# Changes at the interface of a nanobody with 7,8-dihydroneopterin aldolase

Target, 7,8-dihydroneopterin aldolase from Actinomycetota: MSGVADRIALTGLRARGFHGVFPEERRDGQDFVTDVVVHLDVAPAAATDDLSLTVNYAEVAGAVLEVVTGEPVDLIETVAERIARSVLDSQPVAAAVDVTVHKPGAPIEADFADVAVTVSRSRP

Starting nanobody, numbered sequentially along the chain: QVQLVESGGGLVQAGGSLRLSCAASGRTDILFKTGWFRQAPGKEREFVAAIGRYTGSAYYADSVKGRFTISRDNAKNTVYLQMNSLKPEDTAVYYCAAALYGVSLRFPEDAAYWGQGTQVTVSS

Structure prediction before any mutation:
Amino acid sequence: MSGVADRIALTGLRARGFHGVFPEERRDGQDFVTDVVVHLDVAPAAATDDLSLTVNYAEVAGAVLEVVTGEPVDLIETVAERIARSVLDSQPVAAAVDVTVHKPGAPIEADFADVAVTVSRSRP
Amino acid sequence: QVQLVESGGGLVQAGGSLRLSCAASGRTDILFKTGWFRQAPGKEREFVAAIGRYTGSAYYADSVKGRFTISRDNAKNTVYLQMNSLKPEDTAVYYCAAALYGVSLRFPEDAAYWGQGTQVTVSS
């Protein structure tokens, strides 16, 4: 967050994944929805209309979907962490990233809209 | 629209190594994940390994973890499967497979495109 005020948001990236602790989740899968907020200074890109000076949001979306559809893990915290690392590793202009992973189909015996985790990560 | 062509199969003694290649041609920009399945006589086609386009993260079946490595060369549109410490139970036809955007490549029905297959025979 270190003094950058601008952000680029990707909202509602949906894909079917197999993350979870229950055998049914690993077998059947469910939808996960991901929101990503990348923190950066957009001024250099805007001044020159230069794509190389900003976040490539197509690459971010692809990376998000790749993690969500990838090797199953137990926790959506792990999914969010991997997405955050991938964004920071692939997008050098990004100062920080907030990743929210939603699991609306979580097997909870209750009437609820959503379960979500948000991780915030910056460069070391 | 997409063609996948495998190569590198053959006969090898137990403990040996082989490297399979899968060259993609045509509309390769639509491919999301590329990987390998295998089918021994009388058995169902089973997942071996897959690699993603965006982060290059790899995913392996438990039976091959630690022995097989999947990798890709974007410039050549080619995915490789390095198979080490081969066992007679690895004997199968190995098929290259690819999935479209947002689709896991975990089950045969996930694949939009298949190669023709290459025979791997591991003798004891």
């Amino acid at each position: 967050m270190s003094g950058v005020a601008d952000r680029i948001a990707l909202t509602g990236l949906r894909a079917r994944g197999f993350h979870g602790v229950f055998p049914e989740e690993r077998r059947d899968g469910q939808d996960f929805v991901t929101d990503v907020v990348v923190h950066l200074d957009v001024a250099p890109a805007a001044a020159t209309d230069d794509l190389s000076l900003t976040v490539n949001y197509a690459e971010v979306a692809g990376a998000v979907l790749e993690v969500v559809t990838g090797e199953p893990v137990d926790l959506i915290e792990t999914v969010a962490e991997r997405i955050a690392r991938s964004v920071l590793d692939s997008q050098p202009v990004a100062a920080a990233v907030d990743v929210t992973v939603h699991k609306p189909g979580a097997p909870i015996e209750a009437d609820f809209a959503d379960v979500a985790v948000t991780v915030s990560r910056s460069r070391p | 629209q997409v063609q996948l062509v495998e190569s590198g199969g053959g006969l090898v003694q137990a403990g040996g190594s082989l490297r399979l290649s899968c060259a993609a041609s045509g509309r390769t920009d639509i491919l999301f994940k590329t990987g390998w399945f295998r089918q021994a006589p009388g058995k169902e086609r089973e997942f071996v390994a897959a690699i993603g386009r965006y982060t290059g993260s790899a995913y392996y079946a438990d039976s091959v973890k630690g022995r097989f490595t999947i990798s890709r060369d974007n410039a050549k549109n080619t995915v490789y499967l390095q198979m080490n410490s081969l066992k007679p139970e690895d004997t199968a036809v190995y098929y290259c497979a690819a999935a479209l955007y947002g689709v896991s490549l975990r089950f045969p029905e996930d694949a939009a495109y298949w190669g023709q297959g290459t025979q791997v025979t591991v003798s004891s």

All structures and binding changes were predicted computationally, and none was confirmed by measurement.

## CDR2 and the target helix around Glu66

Round 1 introduced p.Gly52Asp + p.Phe107Tyr. The backbone of binder Gly52 (CDR2) had hydrogen-bonded to target Glu66, and Phe107 (CDR3) had rested against target Phe18. With these changes, the modelled complex seemed far more loosely bound. No reliable pose emerged, possibly because Asp52 crowded or repelled the acidic Glu66.

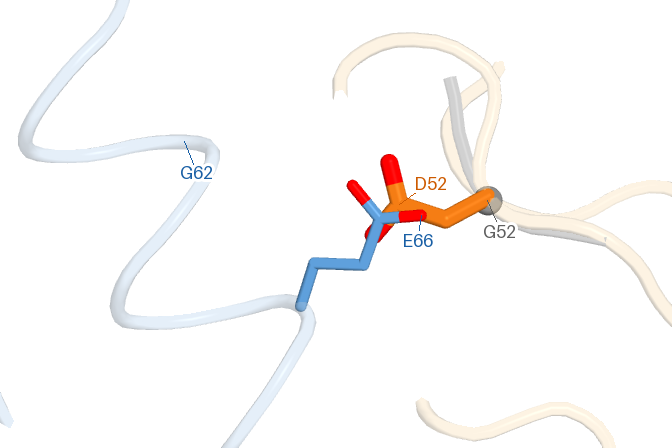
p.Gly52Asp is overlaid on the earlier pose near target Gly62 and Glu66, with the old side chain gray, the new one orange and target residues blue. The close-ups each come from a single predicted structure, whose polar contacts are dashed; some don't hold up in repeat predictions, and the text doesn't count them.

Round 2 tested p.Phe32Ser + p.Thr55Ser. Phe32 (CDR1) had covered target Leu65, Glu66 and Thr69, while Thr55 (CDR2) had touched target Ala63 and hydrogen-bonded to Glu66. Assuming the binder acquired both serines, the complex was predicted to be much less stable. Its pose was again uncertain, perhaps because both changes removed nonpolar surface facing the helix.

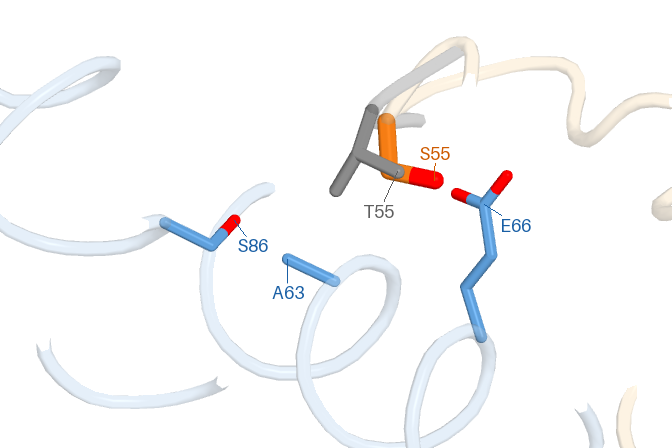
p.Thr55Ser is overlaid on the earlier pose beside target Ala63, Glu66 and Ser86.

Round 3 combined p.Arg53Tyr + p.Tyr54Gln in CDR2. Both original residues had bonded to target Glu66 through their backbones, and Tyr54 had lain across target Glu59, Gly62 and Ala63. What the pair produced was weaker predicted binding. The backbone bonds survived, but Gln54 touched only Gly62 and Glu66, suggesting that the flat ring had covered the helix better.

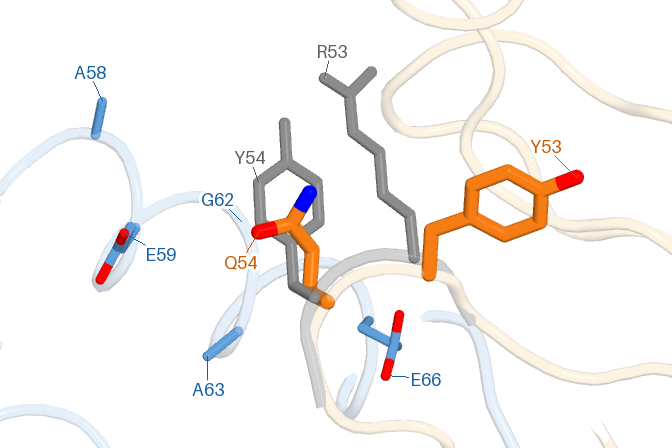
p.Arg53Tyr + p.Tyr54Gln are shown with target Glu59, Gly62, Ala63 and Glu66.

## CDR1 and the helix end at target Thr69

Round 4 applied p.Lys33Glu + p.Ser104Thr to the still unchanged starting design. Lys33 (CDR1) had hydrogen-bonded to target Thr69 and to the backbones of Glu66 and Thr69. Ser104 (CDR3) had also bonded to the Thr69 backbone. With these changes, the modelled complex seemed more loosely bound. Glu33 made no lasting contact, and Thr104 touched Thr69 without the bond. Carbonyls exposed at a helix end probably needed hydrogen-bond donors, which a carboxylate lacks.

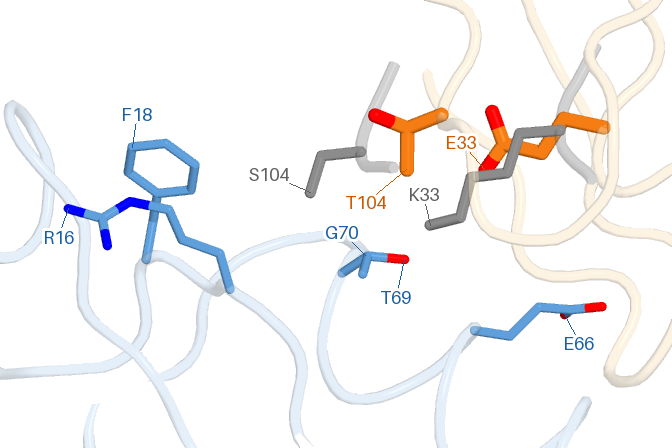
p.Lys33Glu + p.Ser104Thr are shown near target Phe18, Glu66 and Thr69.

Round 5 paired p.Lys33Arg + p.Tyr59Trp. Lys33 had engaged target Glu66 and Thr69, and Tyr59 (CDR2) had leaned on target Glu71 and Pro72. Assuming the binder acquired both, the complex was expected to be more stable, and this became the best design so far. Arg33 still bonded to both partners, while Trp59 additionally reached target Gly70, so the larger ring may have helped. Binder Ser57 gained bonds to Glu66, although Gly52 and Ser104 lost their bonds to the target.

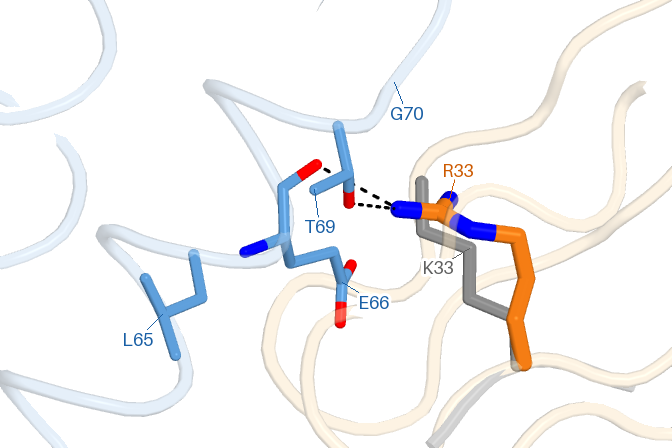
p.Lys33Arg is shown beside target Leu65, Glu66, Thr69 and Gly70.

Round 6 added p.Arg33His + p.Thr55Leu. Arg33 had bonded to target Thr69 and the Glu66 backbone, while Thr55 had touched target Ala63 and bonded to Glu66 through both side chain and backbone. What these changes produced was tighter predicted binding, and both were carried forward. His33 packed against Thr69 and bonded to its side chain and backbone. Leu55 kept the backbone bond and reached target Ser86, and binder Ser104 regained its bond. These gains apparently outweighed losses that included the Thr55 side-chain bond and a salt bridge from framework Lys65 to target Glu71.

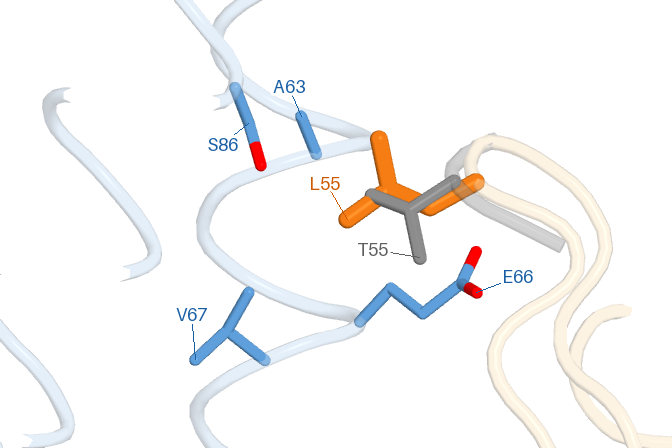
p.Thr55Leu is shown among target Ala63, Glu66, Val67 and Ser86.

Round 7 tested p.His33Pro + p.Tyr101Leu. His33 had bonded to target Thr69, and Tyr101 (CDR3) had rested on target Leu65. With this pair, the modelled complex seemed far more loosely bound than the best design so far. Leu101 still met Leu65, but Pro33 made no stable contact, and binder Phe107 left target Phe18. Proline cannot donate hydrogen bonds and may also have distorted CDR1.

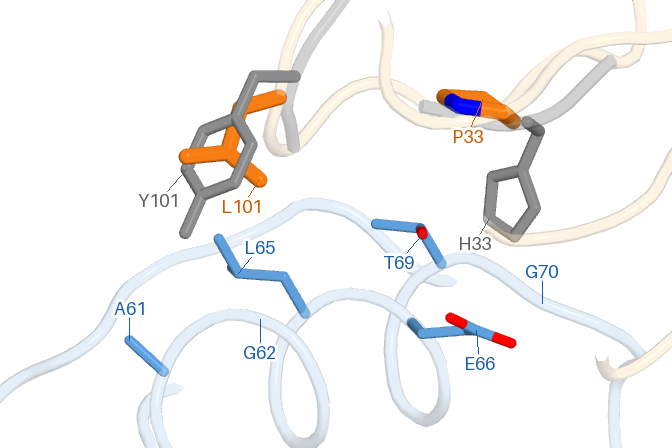
p.His33Pro + p.Tyr101Leu are shown near target Leu65, Glu66 and Thr69.

## Contacts on either side of the helix

Round 8 introduced p.Gly52Asn + p.Ser104Asn. Gly52 had only grazed target Glu66, whereas Ser104 had touched target Thr69 and bonded to its backbone. Assuming the binder acquired both asparagines, the complex was predicted to be much less stable. No dependable pose was found. Since neutral Asn52 accompanied the same result as Asp52, limited space seemed a likelier cause than charge alone, although neither was tested singly.

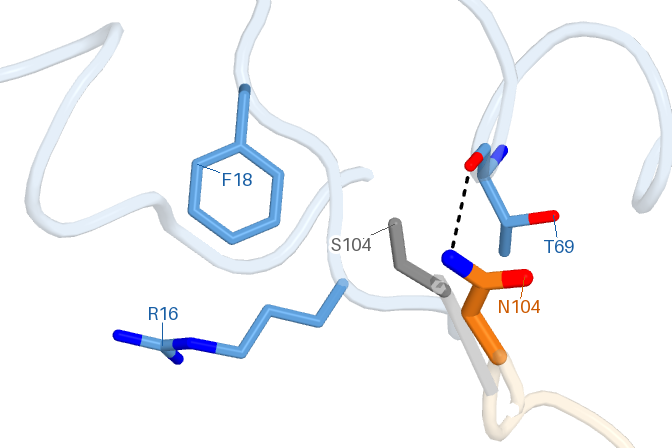
p.Ser104Asn is shown near target Arg16, Phe18 and Thr69.

Round 9 combined p.Phe32Met + p.Leu55Ile. Phe32 had contacted target Leu65 and Glu66, and Leu55 had lain against target Ala63, Glu66 and Ser86. What the pair produced was tighter predicted binding, making it the best design so far. Both new residues kept the same partners, so the contacts did not explain the gain. A subtly better hydrophobic fit was possible.

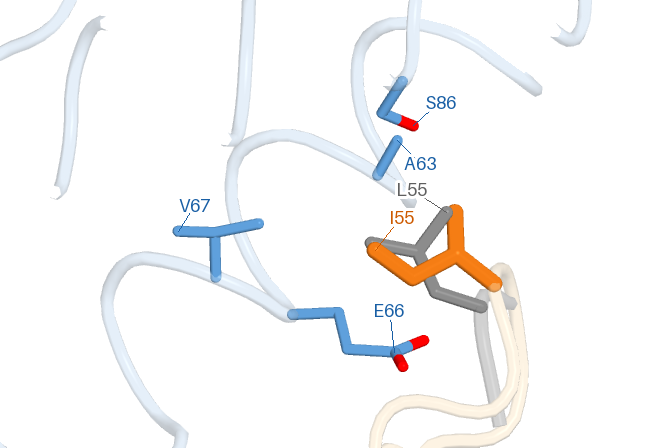
p.Leu55Ile is shown among target Ala63, Glu66, Val67 and Ser86.

Round 10 applied p.Ile55Ala + p.Ser104Gln. Ile55 had spanned target Ala63, Glu66 and Ser86, while Ser104 had touched target Phe18 and bonded to the Thr69 backbone. With these changes, the modelled complex seemed far more loosely bound. Ala55 retained only Glu66, Gln104 kept its bond but lost Phe18, and binder His33 and Ser57 each lost a bond. Alanine was probably too small to fill the space between the target helices.

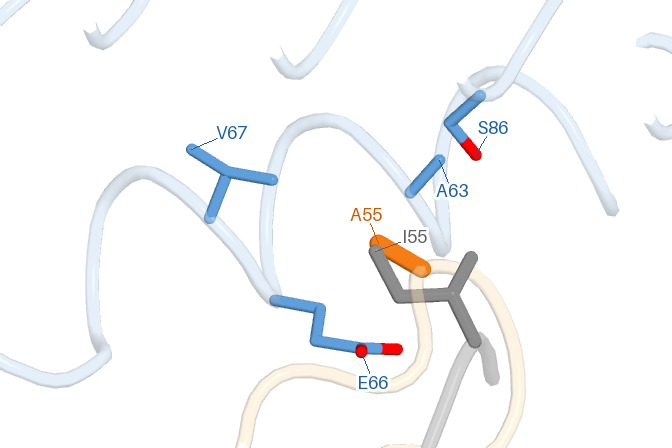
p.Ile55Ala is shown with target Ala63, Glu66, Val67 and Ser86.

## CDR3 and its neighbours around target Phe18 and Thr69

Round 11 paired p.Gly102Asp + p.Arg106Met in CDR3. Gly102 had skimmed target Ala15, Leu65 and Thr69, while Arg106 had packed against target Phe18 and Pro72 and bonded to the target Arg26 backbone. Assuming the binder acquired both, the complex was expected to be less stable. Asp102 gained packing on Ala15 and a backbone bond to target Arg16. However, Met106 kept only the packing, and binder Ile55 lost target Ser86, losses that may have outweighed the gains.

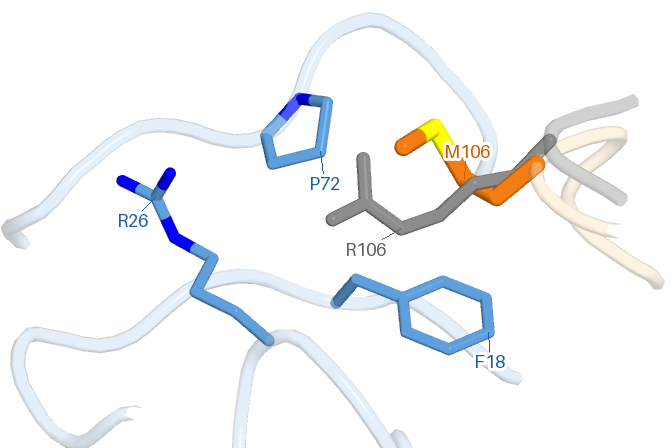
p.Arg106Met is shown beside target Phe18, Arg26 and Pro72.

Round 12 tested p.Gly102Arg + p.Leu105Ile. Gly102 had lightly touched target Ala15, Leu65 and Thr69, and Leu105 only Thr69. What these changes produced was much weaker predicted binding. Neither new residue made firm contact, and binder His33 lost its bond to the Thr69 backbone. Arg102 lay near target Arg14 and Arg16, so charge repulsion may have contributed.

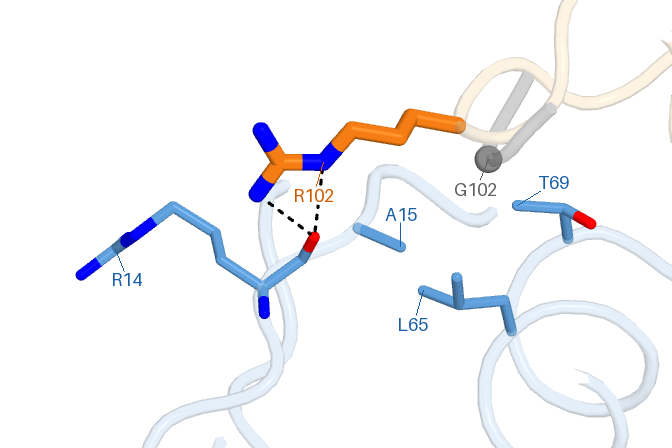
p.Gly102Arg is shown near target Arg14, Ala15, Leu65 and Thr69.

Round 13 introduced p.Arg53Tyr + p.Tyr101Glu. The Arg53 backbone had bonded to target Glu66, and Tyr101 had rested on target Leu65. With this pair, the modelled complex seemed more loosely bound. Both contacts persisted, leaving the cause unclear. Glutamate may have suited the nonpolar Leu65 poorly, and losing arginine may have reduced attraction to the acidic helix.

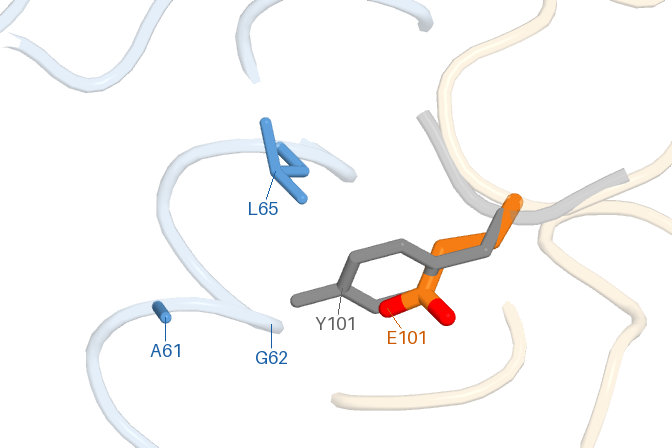
p.Tyr101Glu is shown beside target Ala61, Gly62 and Leu65.

Round 14 combined p.His33Lys + p.Val103Asn. His33 had touched target Glu66 and bonded to Thr69, which Val103 (CDR3) had merely brushed. Assuming the binder acquired both, the complex was predicted to be much less stable. Lys33 bonded to both target residues and the framework salt bridge returned, while Asn103 remained peripheral. Binder Ser104, however, lost its Thr69 bond and its contact with target Phe18, suggesting that CDR3 had shifted.

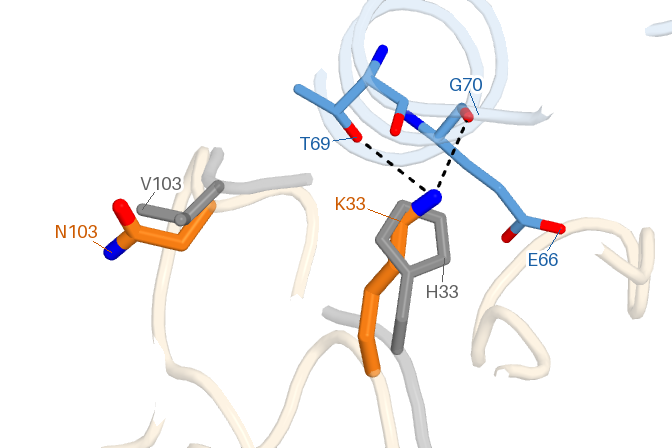
p.His33Lys + p.Val103Asn are shown near target Glu66, Thr69 and Gly70.

Round 15 applied p.Ser57Phe + p.Ser104Glu. Ser57 (CDR2) had bonded to target Glu66 through side chain and backbone, and Ser104 had touched target Phe18 and bonded to the Thr69 backbone. What the pair produced was much weaker predicted binding. Phe57 reached target Val67 and Arg82, but both serine side-chain bonds disappeared, and binder Phe107 left Phe18. The added bulk apparently did not compensate for the small hydroxyl donors.

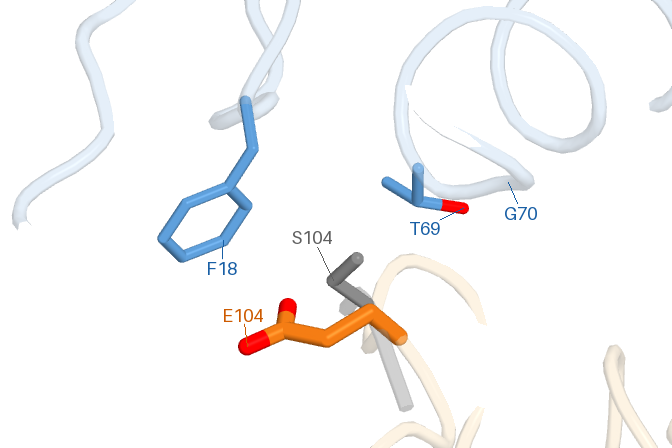
p.Ser104Glu is shown beside target Phe18, Thr69 and Gly70.

## The interface as a whole

The best design overall came from round 9 and carried p.Phe32Met + p.Lys33His + p.Thr55Ile + p.Tyr59Trp. It had a confidently modelled interface and was predicted to bind far better than the start.

Final nanobody: QVQLVESGGGLVQAGGSLRLSCAASGRTDILMHTGWFRQAPGKEREFVAAIGRYIGSAWYADSVKGRFTISRDNAKNTVYLQMNSLKPEDTAVYYCAAALYGVSLRFPEDAAYWGQGTQVTVSS

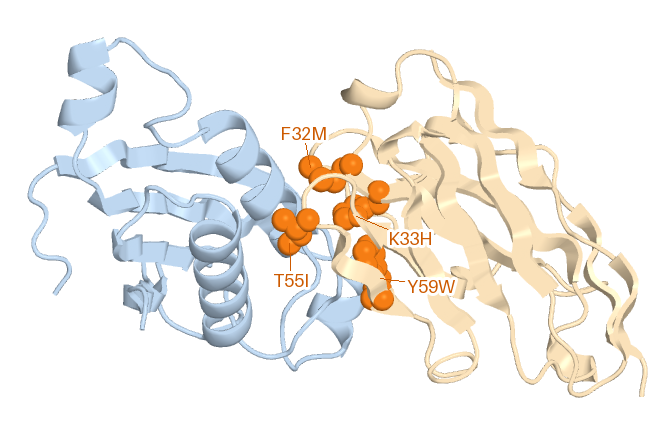
The final complex is shown with the target pale blue, the binder pale orange and side chains differing from the start as orange spheres.

Because changes came in pairs, individual preferences remained inferences. The predictions favored a binder that surrounded target Glu66 with backbone hydrogen bonds from residues 53–57 and the Ser57 hydroxyl, and met target Thr69 with compact donors, His33 and Ser104. They favored a sizeable aliphatic residue at binder position 55, against target Ala63 and Ser86, and hydrophobic cover for target Leu65 from Met32 and Tyr101. Aromatic rings suited position 54, over target Gly62, and position 59, over target Gly70 and Glu71. Arg106 and Phe107 covered target Phe18.

The predictions argued against replacing binder Gly52 or Gly102 with the larger residues tried, enlarging either serine donor, placing serine at 32, shrinking residue 55, or putting glutamate or proline at 33. Designs that gave up Arg53, Tyr101 or Arg106 were also predicted to bind more weakly.